Designing a minibinder against an RNA-binding S4 domain-containing protein

The target is an RNA-binding S4 domain-containing protein, or possibly one domain of it. Its site consists of a helix, the loops on either side, and a neighbouring strand and loop, mixing nonpolar surface with basic side chains.

Target sequence: MEAGSSIRVDSWIWAVRLIKSRSLATAACRAGHVRVNGDKVKAAHAVRVGDEVRLRTPDAERIVVVTRILAKRVSATVAAESMTDNTPPPPAREDVPFVPIRDRGAGRPTKRERRDIEKLRGH

The starting binder has 66 residues in three helices: SAEEYARIAESILREAEGDAEFYEIIEEAIRELMQENEEGEYTDEEVRFILSWLRDMVREYRRRNQ

Folding the sequences together gives this model.
Amino acid sequence: MEAGSSIRVDSWIWAVRLIKSRSLATAACRAGHVRVNGDKVKAAHAVRVGDEVRLRTPDAERIVVVTRILAKRVSATVAAESMTDNTPPPPAREDVPFVPIRDRGAGRPTKRERRDIEKLRGH
Amino acid sequence: SAEEYARIAESILREAEGDAEFYEIIEEAIRELMQENEEGEYTDEEVRFILSWLRDMVREYRRRNQ
Repeated sequence: MEAGSSIRVDSWIWAVRLIKSRSLATAACRAGHVRVNGDKVKAAHAVRVGDEVRLRTPDAERIVVVTRILAKRVSATVAAESMTDNTPPPPAREDVPFVPIRDRGAGRPTKRERRDIEKLRGH
Repeated sequence: SAEEYARIAESILREAEGDAEFYEIIEEAIRELMQENEEGEYTDEEVRFILSWLRDMVREYRRRNQ
């Protein structure tokens, strides 16, 4: 499952919980919102341990390195162990607008944590 | 609201017409979002974020594949 393994990038970003659904992952690839090692890729593009995956969302670009290949969607804990998150922090504070625009969790604290845990062992 | 989200979703799907395979992908993503939202998986903010993202994807796809 290691250096010789690969899986489609759309499946992998879903498996590690970078995106909520497989269909959304496929759409993101088709729209050019996913890069592997610097290149926009097809949804079926194979990724391997060591590849850098970038996922552009409306409010950020996630930059992660594959550390484990997964065939199924995993818990948040296992997902974190399956990638190295190299997403840079926001720019320096000098003149950066302060915008907590993605503060979605603040108004709905509790039910989201339980959701993460109980729903997904090895779909 | 669910009615507002349905109208937004319908608008997105209308923009995705013209490429049957892509349309089906967007439709499935919307269906999954709505089902999970009905199950309490999302805040309204999260639903709006994902719908906005889908719209951006459709528009980017159209621009590249006119």

Binder helix 2 lies along target S21, S23, T26, A27 and R30, while helix 3 covers target L24, A28, A31, H33 and P58. Every structure and binding outcome here is a computer prediction, not a measurement. Each mutant is made from, and compared with, the best design so far, called the incumbent. Residues belong to the binder unless marked as the target's.

1. M57I changes a helix 3 methionine that rests on target L24, A27, A28 and A31. Following this mutation, the target is predicted to be bound about as well as by the incumbent, which stays. Isoleucine keeps the alanine contacts but misses target L24, and W53 loses its hydrogen bond to target H33. The alanine patch seems to accept another aliphatic residue of similar size.

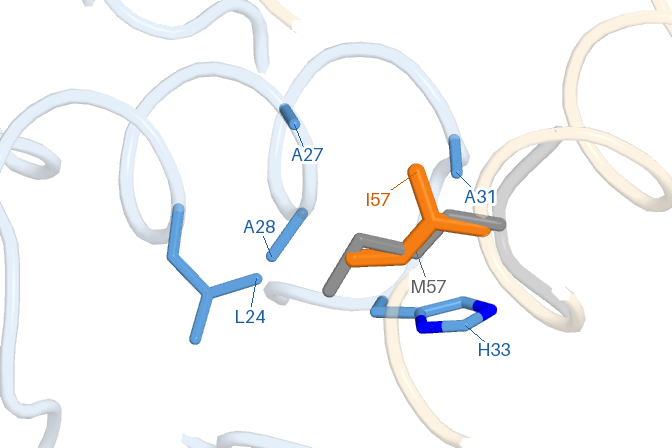
M57I, with the old side chain gray, the new one orange, and target L24, A27, A28, A31 and H33 blue. Dashes in these pictures mark polar contacts in a single prediction; the description keeps to bonds found in a majority of the models.

2. E60W replaces a helix 3 glutamate that only grazes target A31 and H33. The predicted call is greatly reduced binding. Tryptophan lies against target H33, while E46 gains a salt bridge to target K20 and E32 a hydrogen bond to the backbone of target S23. These gains do not explain the drop.

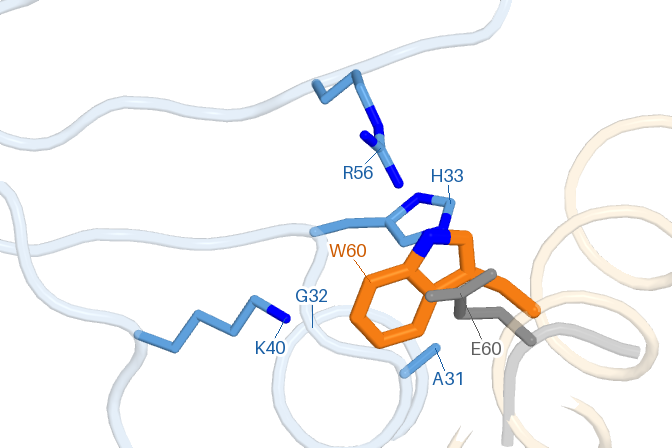
E60W beside target A31, H33, K40 and R56.

3. I25M+E28T alters helix 2, where I25 contacts target T26, A27 and R30, and E28 contacts target S23. The pair may render the binder less potent than the incumbent, according to the prediction. Methionine loses target A27 and threonine hardly reaches target S23. Poorer packing may outweigh the new salt bridges from D19 to target R30 and E60 to target R56, though neither mutation is isolated.

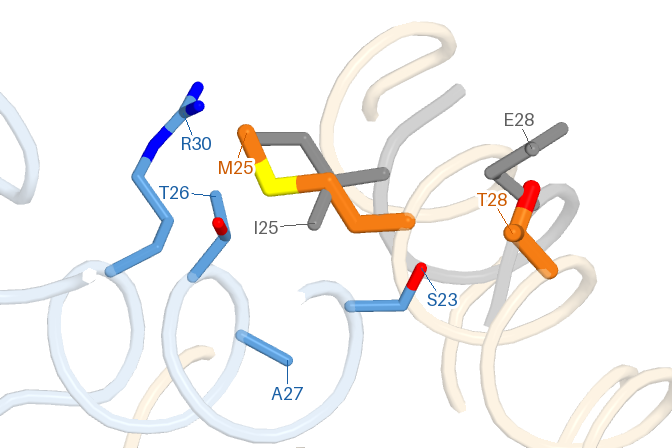
I25M+E28T with target S23, T26, A27 and R30.

4. E46R+W53F changes two helix 3 residues. E46 brushes target R104, whereas W53 nestles among target I19, L24, L55, T57 and P58, hydrogen bonding to target H33 and the backbone of target R56. When both are applied, modelled binding weakens. Phenylalanine loses the hydrogen bonds and target L24 and L55, Y61 leaves target R30, and R46 lies against target K20. Both the smaller ring and repulsion between positive charges could contribute.

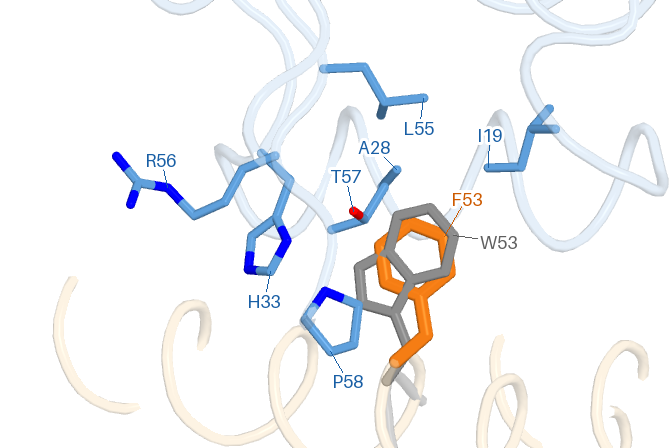
W53F among target I19, H33, L55, R56, T57 and P58.

5. E21A+F22Y+T43D+W53H changes that same tryptophan, along with E21, which forms a salt bridge with target R30, F22, which leans on that arginine, and loop residue T43, which skims target R108. With these mutations, the binder is predicted to rank far below the incumbent. No reliable bound arrangement emerges. Removing a charge pair while shrinking the ring is a plausible cause, but blame cannot be divided.

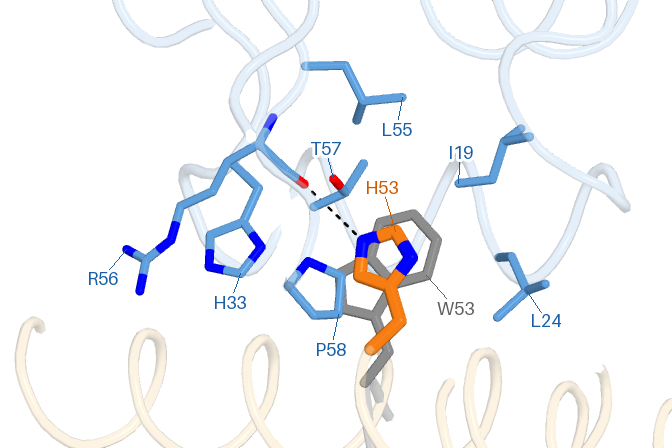
W53H with target I19, L24, H33, R56 and P58.

6. M57W puts a large, rigid ring in place of the methionine lying on target L24, A27, A28 and A31. Following this mutation, the target is expected to be bound far worse than by the incumbent. The binder cannot be placed with confidence. Since isoleucine is tolerated, tryptophan is probably too bulky to fit against the target helix.

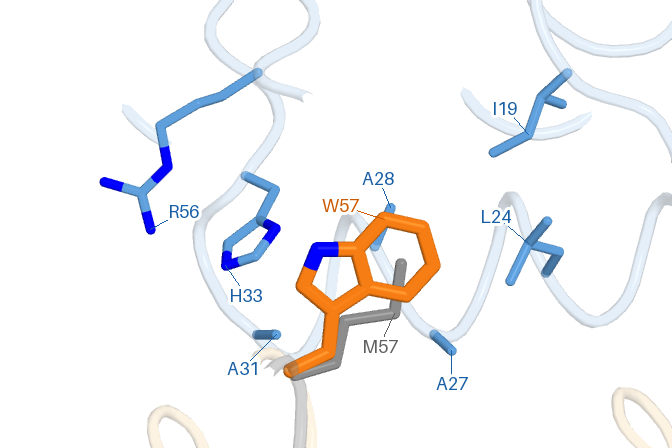
M57W laid onto the earlier design's pose, near target L24, A27, A28 and A31.

7. E41S+T43E+E46D+D56W spans helix 3 and the loop before it. E41 has no lasting contact, and the others make only glancing ones: T43 with target R108, E46 with target R104, and D56 with target H33 and P58. The prediction for this set is reduced binding. D46 pairs with target K20, and W56 covers target H33, R56, T57 and P58. However, the binder shifts, losing the E32 hydrogen bond to target S21 and the packing of Y42 on target K20 and F49 on target P58. The shift may cost more than the new contacts return.

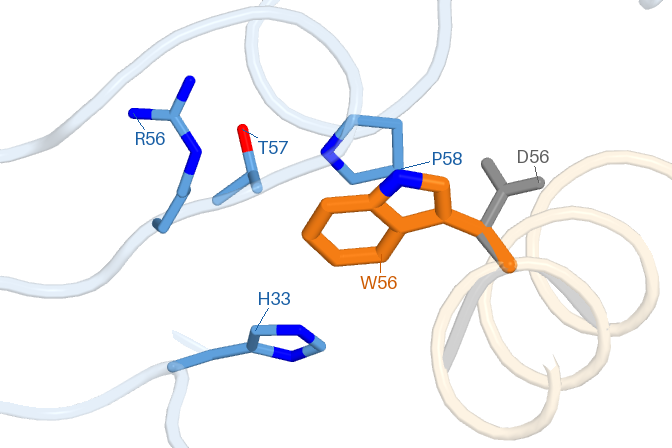
D56W by target H33, R56, T57 and P58, with the old binder laid onto the new pose.

8. E32N+E41V+T43Q+E46Q changes three of those peripheral positions plus E32 in helix 2, which hydrogen bonds to target S21 and S23. These mutations may leave the binder less potent, as modelled. Asparagine keeps only the bond to target S23, Q46 grazes target K20, and V41 and Q43 find no steady partner. Asparagine may be too short to span both serines, although the set also removes three negative charges near a basic site.

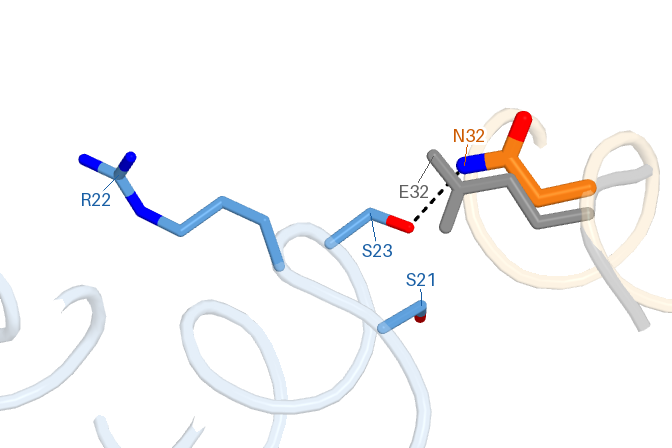
E32N beside target S21, R22 and S23.

9. I25S+A29Y changes the isoleucine lying on target T26, A27 and R30, and the alanine one turn along helix 2, which meets target S23. When both are applied, predicted binding weakens sharply. No dependable complex is obtained. Serine offers less nonpolar surface and tyrosine demands much more room, so either could be responsible.

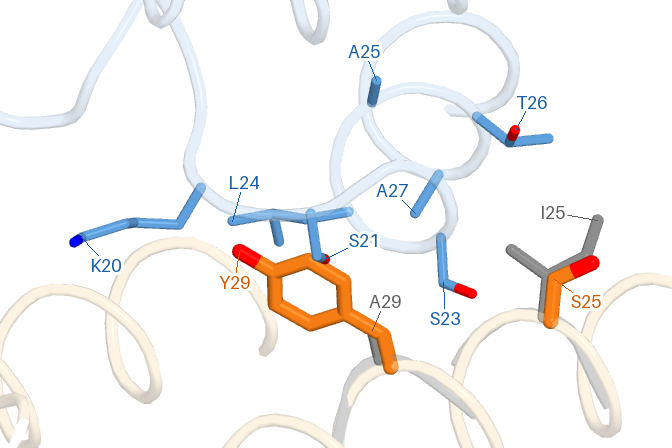
I25S+A29Y laid onto the earlier design's pose, with target S23, L24, T26 and A27.

10. E28Q swaps the helix 2 glutamate resting on target S23 for its neutral amide counterpart. With E28Q, the binder is predicted to rank above the incumbent, and the mutation is carried forward. Glutamine touches the same serine, so the contacts do not explain the gain. Keeping the side chain's length while dropping its charge may suit this spot.

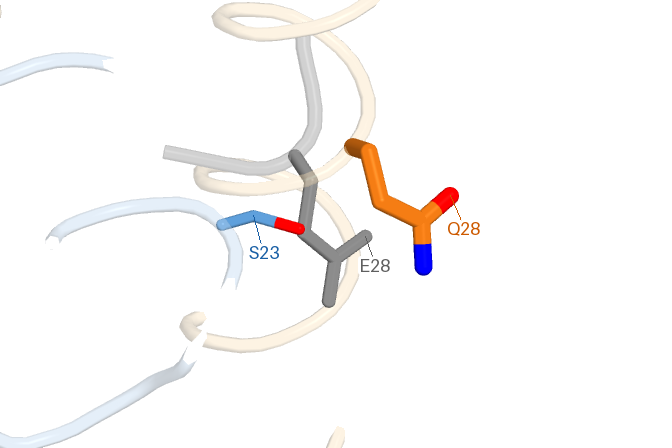
E28Q next to target S23.

11. R64H changes an arginine near the end of helix 3 that now touches target A31 and sits close to the like charge of target K40. Following this mutation, the target is expected to be bound about equally well, so the incumbent stays. Histidine makes no stable contact. Relief of repulsion may offset the lost packing.

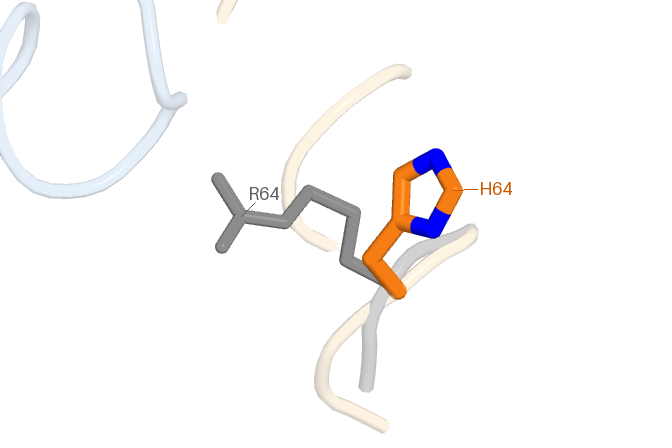
R64H, with the old binder laid onto the new pose and no target residue near enough to draw.

12. A29Y, now alone, enlarges the alanine facing target S23. The computed verdict is much weaker binding. Again the binder has no trustworthy placement, which suggests that the helices approach too closely here to admit a ring. This mutation could account for mutant 9, though that does not show I25S to be harmless.

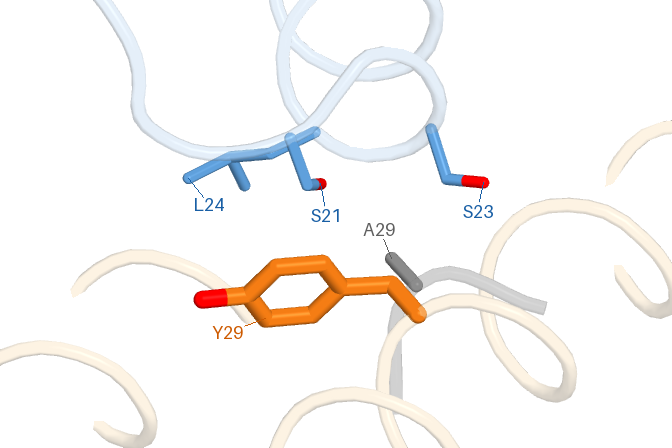
A29Y with target S21, S23 and L24.

13. W53F+M57L changes neighbours on helix 3. W53 contacts target I19, L24, L55, T57 and P58 and hydrogen bonds to target H33, while M57 covers target L24 and the alanine patch. The pair is predicted to leave the binder about as potent as the incumbent, and is not kept. F53 retains target I19, L24, T57 and P58, and L57 trades target L24 for target H33. I50 loses target L24, while Y61 gains target A31. Leucine may let the interface repack around the smaller ring.

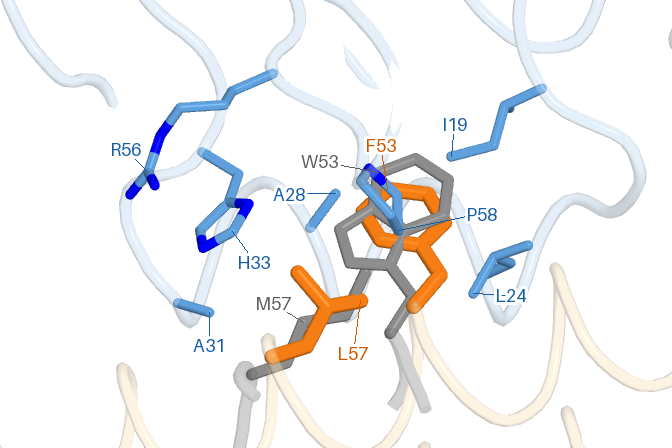
W53F+M57L among target I19, L24, A28, A31, H33 and P58.

14. F22Y+I25H adds polarity to helix 2, where F22 leans on target R30 and I25 on target T26, A27 and R30. When the pair is applied, binding is expected to weaken greatly. Tyrosine keeps target R30 and hydrogen bonds to the backbone of target A27, which histidine no longer touches. Several packing contacts appear elsewhere, so contacts alone explain little. Partly burying a polar histidine may be costly, but its effect is not isolated.

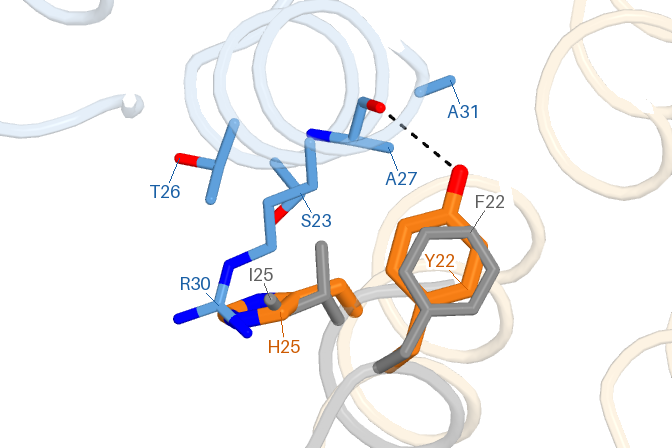
F22Y+I25H with target T26, A27, R30 and A31.

15. S1P+E36F changes the first residue and a helix 2 glutamate, neither in steady contact with the target. With this pair, the binder ranks above the incumbent in predicted binding, and both mutations are kept. Phenylalanine settles on target K20 and S21. E41 gains a salt bridge and a backbone hydrogen bond with target K20, and E32 bonds to the backbone of target S23. A ring against the lysine's hydrocarbon stem may organize this edge of the interface. P1 finds no partner, though it could contribute indirectly.

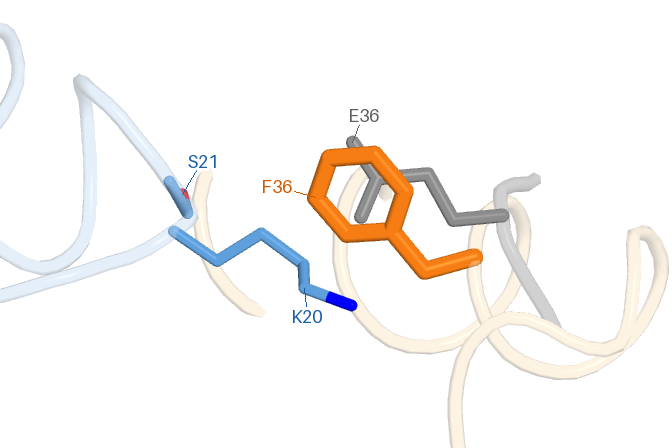
E36F beside target K20 and S21.

16. E3R+F49K+D56E+R64M changes helices 1 and 3. E3 and D56 have no steady contacts in the incumbent, F49 lies on target P58 and D59, and R64 hydrogen bonds to the backbone of target R30 while close to target K40. The predicted call is enhanced binding, and all four are carried forward. K49 keeps target P58 and forms a salt bridge with target D59. The longer E56 reaches target H33 and pairs with target R56, M64 rests on target A31, and W53 adds packing against target H33. R3 remains unengaged. Better charge matching is a likely reason, but no single mutation can be credited.

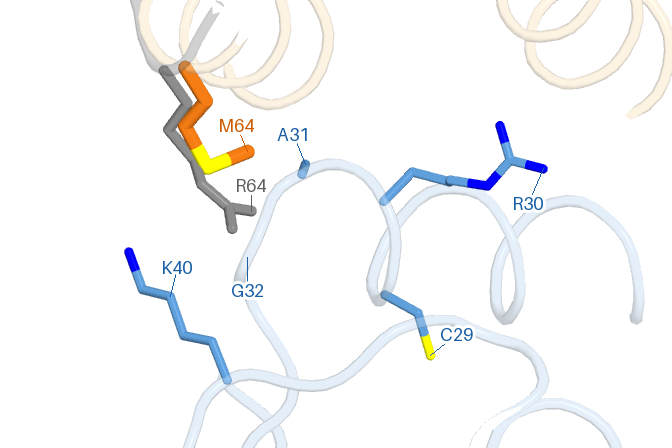
R64M near target R30, A31, G32 and K40.

17. N37R+W53F changes a helix 2 asparagine without steady contacts and the tryptophan, which now touches target L24, H33, T57 and P58 and hydrogen bonds to that histidine. The pair may make the binder less potent, by prediction, and the incumbent stays. R37 finds no partner, while F53 gains target R56 but loses target L24 and the hydrogen bond. Phenylalanine also misses target L24 in mutant 4 yet keeps it in mutant 13, hinting that this contact matters, although W53F is never tried alone.

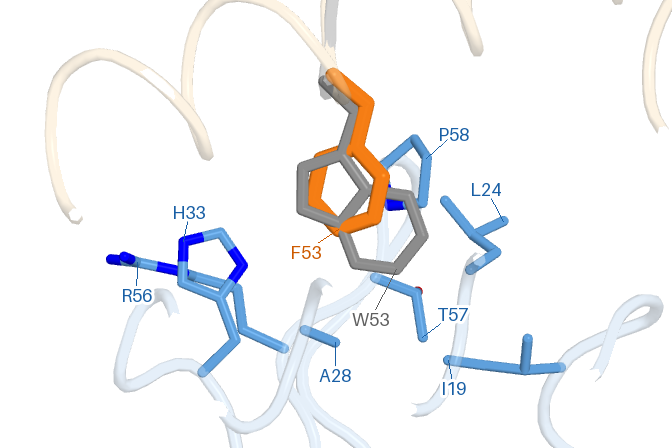
W53F with target L24, H33, R56, T57 and P58.

The best design overall is mutant 16, which carries S1P+E3R+E28Q+E36F+F49K+D56E+R64M. It is predicted to bind far better than the starting design, and its interface is modelled with confidence.

Final sequence: PAREYARIAESILREAEGDAEFYEIIEQAIRELMQFNEEGEYTDEEVRKILSWLREMVREYRRMNQ

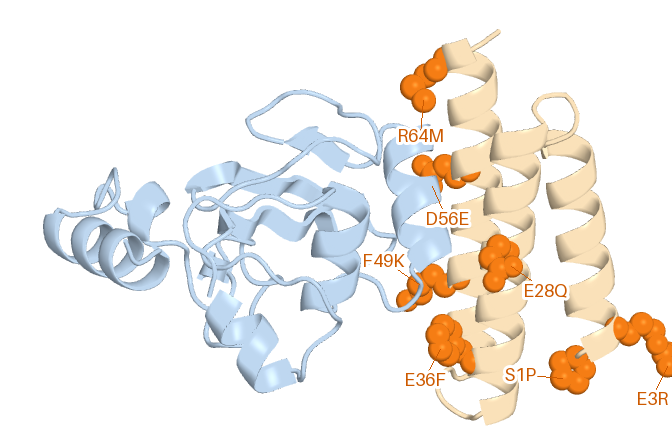
The whole final complex, with the target pale blue, the binder pale orange, and side chains that differ from the start as orange spheres.

The predictions favor a closely fitted nonpolar centre. Position 53 suits a large aromatic, preferably tryptophan, spanning target L24, H33 and P58, with I50 and L54 also covering target L24. Position 57 suits a medium aliphatic residue over the alanine patch. On helix 2, the favored designs keep a small A29, nonpolar F22 and I25, a neutral Q28, and an E32 long enough to reach target S21 and S23.

Around that centre, the predictions favor complementary charges: E21 with target R30, E41 with target K20, E56 and E60 with target R56, and K49 with target D59. Nonpolar F36 and M64 cover the edges, though both are supported only as parts of combined mutants. The predictions argue against bulky rings at 29, 57 and 60 and, less certainly, against polar residues at 25, shorter side chains at 28 and 32, and positive charge beside target K20.